Q: The target is a pyridoxamine 5'-phosphate oxidase family protein from Aeriscardovia sp., possibly a single domain of it: MKLTEEMKDFVNHNLCYVATESDEGKLDLGPKMSMQVLDDSHLMYYERTAGQTYRNLEANGKICIASANLQEKKGFRFYGKVVLHRDGKIFEDACKYAETHSLKKPTVVPVIEVTEIQYLDPARAGKNYEG

The starting design is an antibody Fv, numbered sequentially along each chain: VH: QVQLQETGGGLVQPGGSMKISCVTSGFFLFFGTISWVRQSPGKGLEWVAEINIMFDETTTYYAPSVKGRFTVSRDDSQNMVYLQMNNLRAEDTGIYYCAQSTFFRYDFLYWGQGTTVTVSS VL: DIVLTQTPLTLPVSPGQRATISCRASQSIPETGLHGINWYQQKPGQPPKLLVHAGKFLYSGVPARFSGSGSGTDFTLTIHPVEPEDFATYYCQQKDEPPLTFGGGTKLEIK

Modelled complex:
Amino acid sequence: MKLTEEMKDFVNHNLCYVATESDEGKLDLGPKMSMQVLDDSHLMYYERTAGQTYRNLEANGKICIASANLQEKKGFRFYGKVVLHRDGKIFEDACKYAETHSLKKPTVVPVIEVTEIQYLDPARAGKNYEG
Amino acid sequence: QVQLQETGGGLVQPGGSMKISCVTSGFFLFFGTISWVRQSPGKGLEWVAEINIMFDETTTYYAPSVKGRFTVSRDDSQNMVYLQMNNLRAEDTGIYYCAQSTFFRYDFLYWGQGTTVTVSS
Amino acid sequence: DIVLTQTPLTLPVSPGQRATISCRASQSIPETGLHGINWYQQKPGQPPKLLVHAGKFLYSGVPARFSGSGSGTDFTLTIHPVEPEDFATYYCQQKDEPPLTFGGGTKLEIK
């Protein structure tokens, strides 16, 4: 699913939270400050902690990404298919970023092919973007 | 809605000191990145310094050209970010902008109008 | 430090024509949201305005006649067709490695 220019600006310039679920149904929700647009249909972030979010993604790949901006009264929720990158250019670029910024090296780079987008704006809350 | 305004520029002699300010409007002062970017005819746009604000935590970074001479600080009670400039040199002359981005992203979305600093005898 | 070299320094062009501005980096730069080349427009007496982020993504509200492209060390901003309001100075900026650096600027002038 192609992201609009508005969605790409929003993801690249606002804090995103990632929700995942264990196979046993326990929810996990946390901010991923490195969430970013990879291309017109993919998001990615740098998983440095390798905590519950990572374990949930590895087990079942279920993900929901949400971001809202109170001042702009805008928000989006993204769903998608996750591929976990542990090598290759995407992973190498993430490792270089960590090195040059004195951050912990990522364990993995989750890449999300976006498949469903919902608005979180007050006027459009819960509506699907139809593509 | 997001507004940035620089104040405090002017004329200063080489070796002198000056403090310039960036007044912010909105919630950005407690979460985000404020950078100082200067502009001169000889060097164009130059990133100078930044302050990264994560609630009660801050970190600062400086360009090599100013490290040890410039200090960035904040005053949340007045929604202000400051740039203290010491041991000023002629090459520090320029228009100083404060600019806002998020989370070390360095996409400067909001800029003030700039304040001019002139270092001259 | 990553040095960005913009060419040309001055680009005379008539409205309706295509303008191509080049930015060459001293080392390879990835093209993702935390990396890449940004492009800014600046008119006299105004601060810079973001046009393109991460090499190729248009900032919201930027006209579709602007496009960013390139990879590795060679990046371009293209304006097609040039409109009268596009006469300004354009800067590239890298965000891949500290310290952040800008190109020297390209002044787009009416021919």

Where does it sit?

A: It covers target helices bearing D9, N12, H13 and Y97, and the loop and strand from M33 to V37, mainly through heavy CDR-H3 and light CDR-L1 and CDR-L2. Every structure and binding outcome here is computed rather than measured.

Q: Characterise the binding outcome of heavy F28I.

A: Predicted binding is about unchanged. Either side chain at this CDR-H1 position only grazes target Q71. Neighbouring heavy F27 loses its Q71 contact, suggesting that this edge contributes little. The starting design remains the parent.

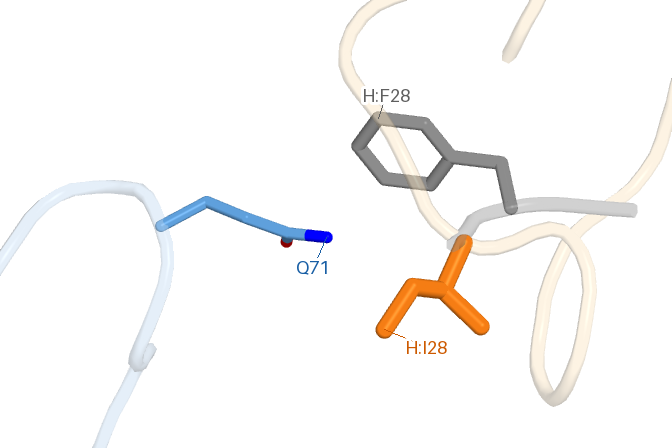
Heavy F28I beside target Q71, with the old side chain gray, the new one orange and target residues blue. The close-ups each come from a single predicted structure, whose polar contacts are dashed; some don't hold up in repeat predictions, and the text doesn't count them.

Q: Would heavy L109A hurt the binder's grip on the target?

A: Yes, it is predicted to weaken binding greatly, and is dropped. The CDR-H3 leucine rests against target H13, whereas the alanine design has no reliable modelled placement. A methyl group may be too small to support that histidine or the loop around it.

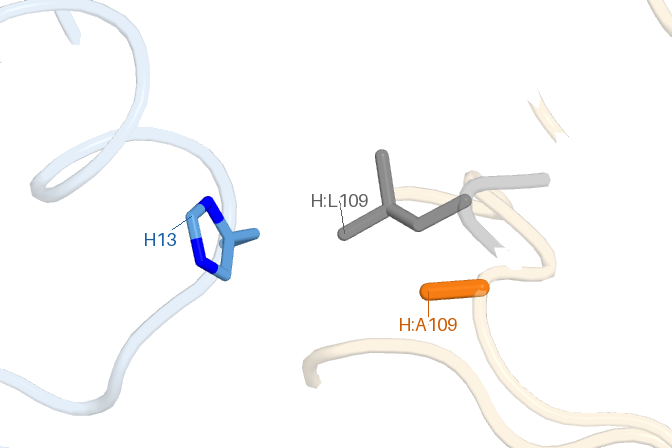
Heavy L109A with target H13.

Q: Does light L34I confer improved recognition of the target?

A: No, predicted recognition is essentially unaffected, so the parent stays. In CDR-L1, leucine touches target S34, Q36, Y46 and Y97. Isoleucine retains only Q36, including the backbone hydrogen bond. Light T32 loses target contacts too, but gains elsewhere, such as a hydrogen bond from the heavy F104 backbone to target Y97, may compensate.

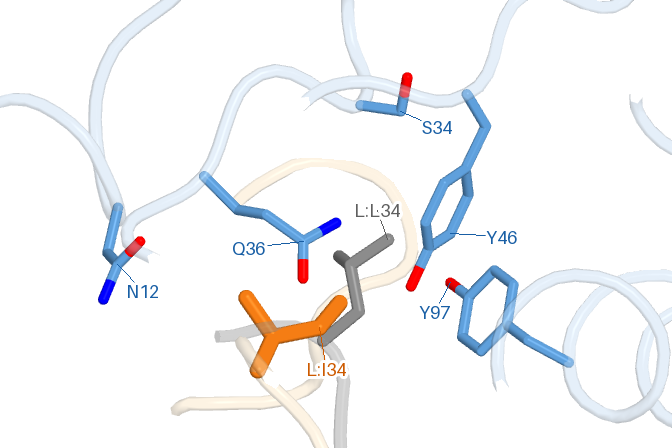
Light L34I among target S34, Q36, Y46 and Y97.

Q: True or false: heavy F103M makes the antibody a weaker binder.

A: False, its predicted binding barely shifts. The CDR-H3 phenylalanine lies against target L15 and M33, while methionine just brushes M33. The ring seems dispensable, but replacing it offers no advantage, so it stays.

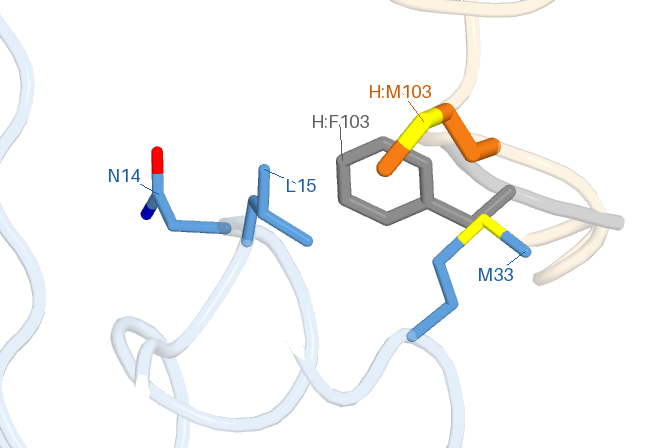
Heavy F103M near target L15 and M33.

Q: How does light G33N stack up against the parent on binding?

A: Far behind it in the prediction, and it is discarded. The backbone of this CDR-L1 glycine hydrogen-bonds to target Q36 and to the backbone of V37. With asparagine, no dependable complex emerges. Such a close approach probably needs glycine's small size or conformational freedom.

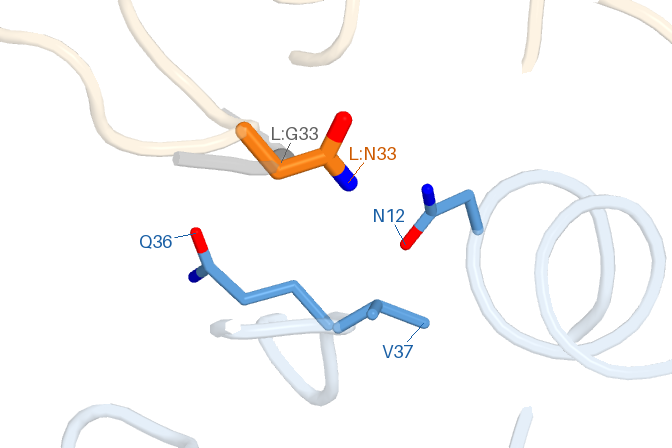
Light G33N beside target Q36 and V37.

Q: Characterise the binding outcome of light F57I.

A: Predicted binding improves, making this the new parent. In CDR-L2, phenylalanine contacts target K8, V37 and D39. Isoleucine keeps K8 and V37 and trades D39 for D9, which light Y59 stops touching. A compact, branched side chain may fit better between the target's helix and strand.

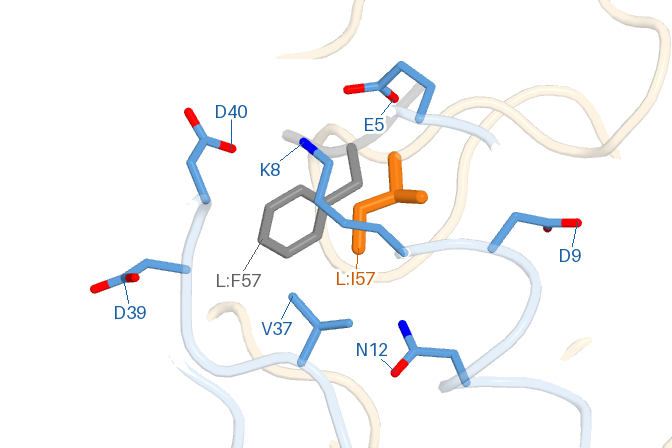
Light F57I among target K8, D9, V37 and D39.

Q: Would heavy L109W hurt the grip?

A: Yes, binding is expected to weaken sharply, so leucine stays. Tryptophan keeps target H13 and reaches N12, and heavy F104 gains contacts. However, heavy D107 loses its hydrogen bond and packing with H13, and heavy F103 leaves target L15. With alanine also unfavorable, this position seems to need an intermediate size.

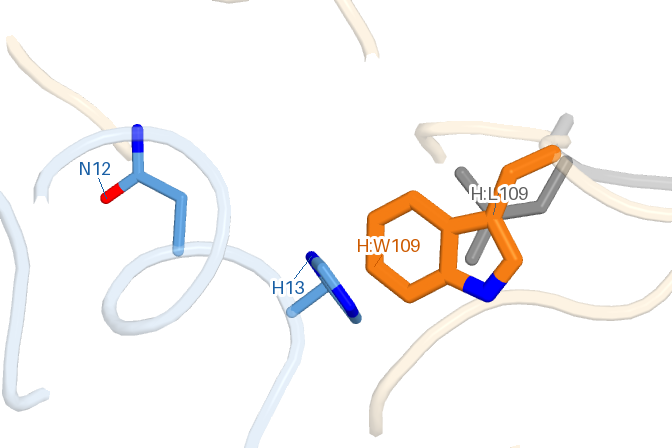
Heavy L109W with target N12 and H13.

Q: Does light H35S improve recognition?

A: No, modelled recognition is much the same. The CDR-L1 histidine hydrogen-bonds to target Y46 and leans on Y97. Serine only skims Y97, and light T32 loses touch with target L38. These losses appear tolerable in this parent, which is retained.

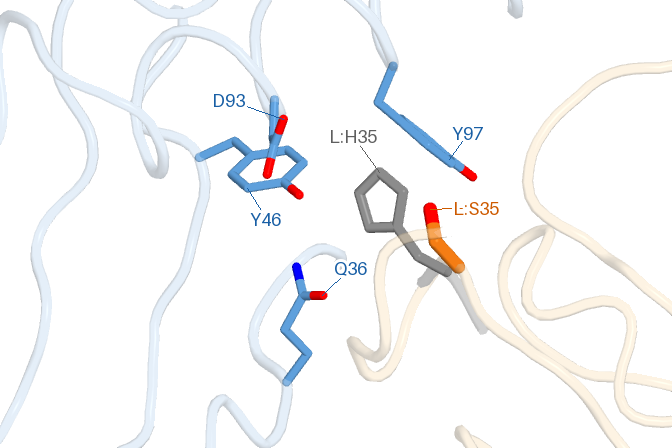
Light H35S near target Y46, D93 and Y97.

Q: True or false: light L58G makes it a weaker binder.

A: True, it is predicted to be much weaker, and is set aside. This CDR-L2 leucine hydrogen-bonds to target E5 through its backbone, and the glycine design cannot be placed with confidence. Glycine could make the same bond, so the contacts don't explain the result. Perhaps leucine steadies the loop.

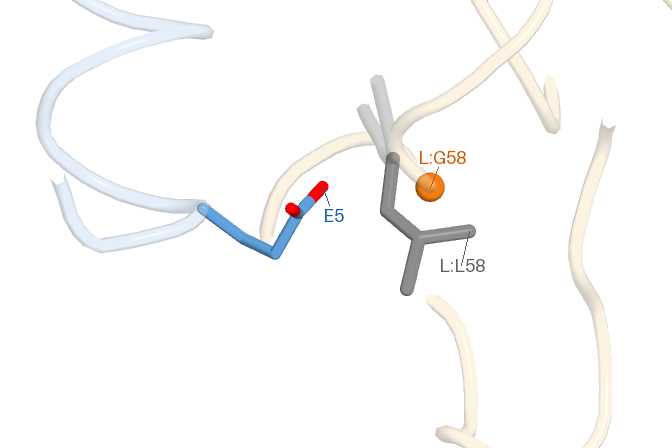
Light L58G near target E5, with the variant laid onto the parent's pose.

Q: How does light P98L compare with the parent?

A: It comes out ahead in predicted binding and becomes the parent. The CDR-L3 proline touches target T100 and H101, and leucine only H101. Elsewhere, heavy Y61 reaches target S102 and heavy F104 engages Y97 and L103, although light T32 and G33 lose hydrogen bonds to Q36. Removing proline's constraint may let neighbouring loops settle against this end of the site.

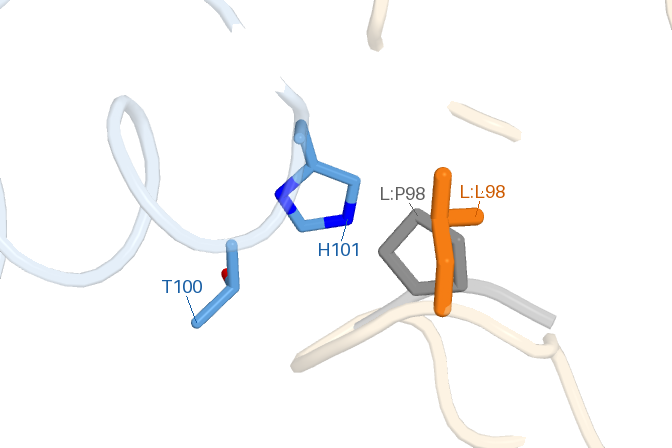
Light P98L beside target T100 and H101.

Q: Characterise the binding outcome of heavy T102Q.

A: Computed binding improves, and the mutation is carried forward. In the parent, this CDR-H3 threonine simply rests against target H13. Glutamine also hydrogen-bonds to the H13 backbone, as threonine did in the starting design, and its longer reach may make that bond easier. Heavy Y61 gains a hydrogen bond to the target H101 backbone, and light T32 recovers Q36 and M44, while light D96 loses its bond to T100.

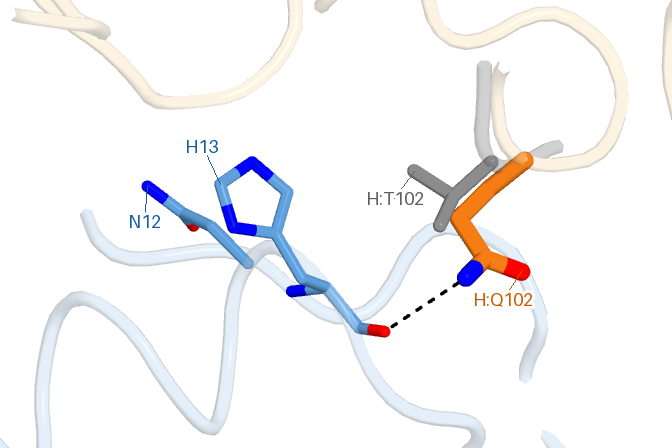
Heavy T102Q with target N12 and H13.

Q: Would light G33T hurt the grip?

A: Yes, the predicted loss is large, so glycine stays. Threonine hydrogen-bonds to the target V37 backbone, but glycine's own backbone bonds to Q36 and V37 disappear, as does light T32's bond to Q36. As with asparagine, a side chain here probably disrupts the loop's fit against the strand.

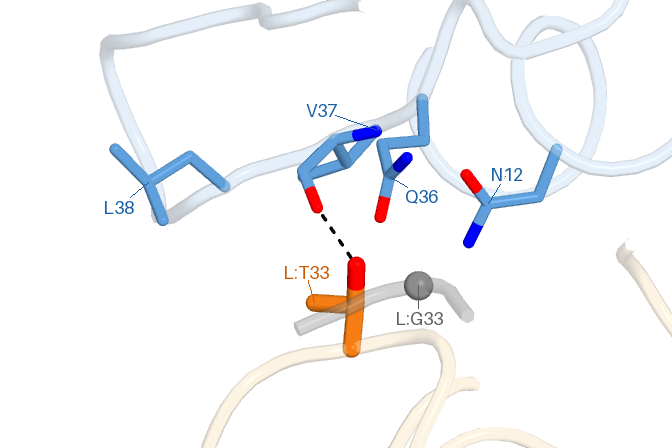
Light G33T beside target Q36, V37 and L38.

Q: Does heavy Q102F improve recognition?

A: No, predicted recognition worsens, and glutamine is kept. Phenylalanine spreads across target H13, N14 and L15 but cannot supply the side-chain hydrogen bond to the H13 backbone. That bond appears to be worth more than broader packing.

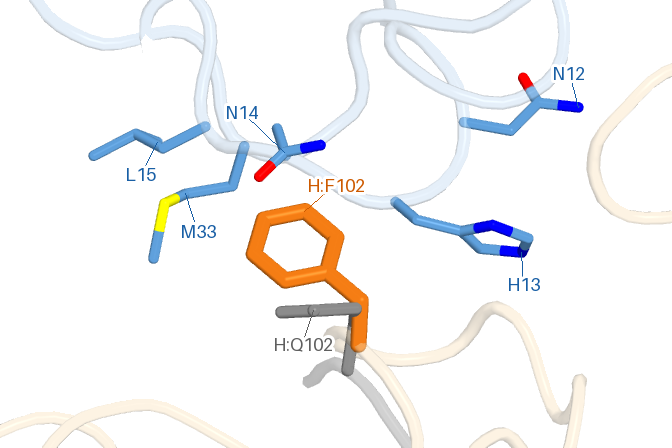
Heavy Q102F near target H13, N14 and L15.

Q: True or false: light H35S, made on the current parent, gives a weaker binder.

A: True, it is now predicted to be far weaker, and histidine stays. Here histidine hydrogen-bonds to target Y46 and lies against D93, while serine holds no consistent contact. Light T32 again loses target L38. The parent has since acquired light P98L and heavy T102Q, and may lean more on this histidine, though the contacts don't fully explain the difference. Tolerance in one parent need not carry over to another.

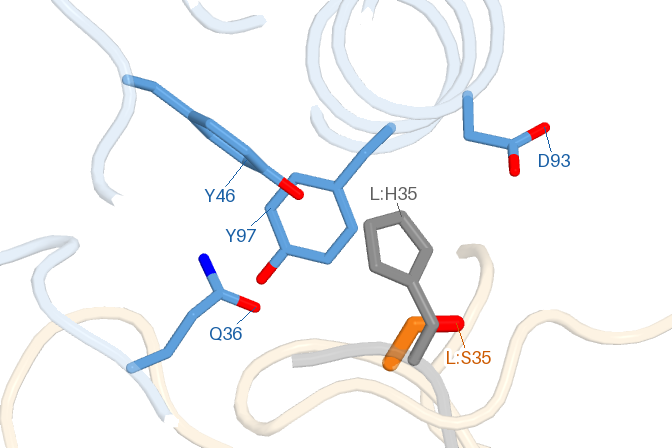
Light H35S near target Y46, D93 and Y97.

Q: Which design is best overall?

A: The one combining light F57I, light P98L and heavy T102Q, with a confidently modelled interface and far better predicted binding than the start: VH: QVQLQETGGGLVQPGGSMKISCVTSGFFLFFGTISWVRQSPGKGLEWVAEINIMFDETTTYYAPSVKGRFTVSRDDSQNMVYLQMNNLRAEDTGIYYCAQSQFFRYDFLYWGQGTTVTVSS VL: DIVLTQTPLTLPVSPGQRATISCRASQSIPETGLHGINWYQQKPGQPPKLLVHAGKILYSGVPARFSGSGSGTDFTLTIHPVEPEDFATYYCQQKDELPLTFGGGTKLEIK

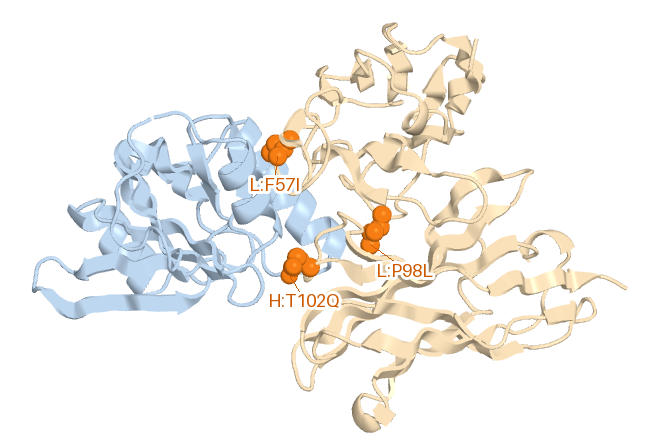
The final complex, with the target pale blue, the binder pale orange and side chains that differ from the start as orange spheres.

Q: What does this target want from a binder?

A: Around target H13, the predictions favor a long polar side chain at heavy 102, a medium-sized hydrophobic one at heavy 109, and heavy D107's hydrogen bond. Along the Q36–V37 strand they favor glycine at light 33, with histidine at light 35 reaching target Y46. Near target E5 to D9 they favor isoleucine at light 57 and leucine at light 58, and near T100 and H101, leucine over proline at light 98.

Heavy R105 and light H53 also make hydrogen bonds in the model, and light D96 and E97 form salt bridges with target K96, but no mutation probes these. Heavy 28, heavy 103 and light 34 tolerate the hydrophobic swaps tried. The predictions argue against side chains at light 33, glycine at light 58, very small or bulky residues at heavy 109, phenylalanine at heavy 102, and serine at light 35 in the final design.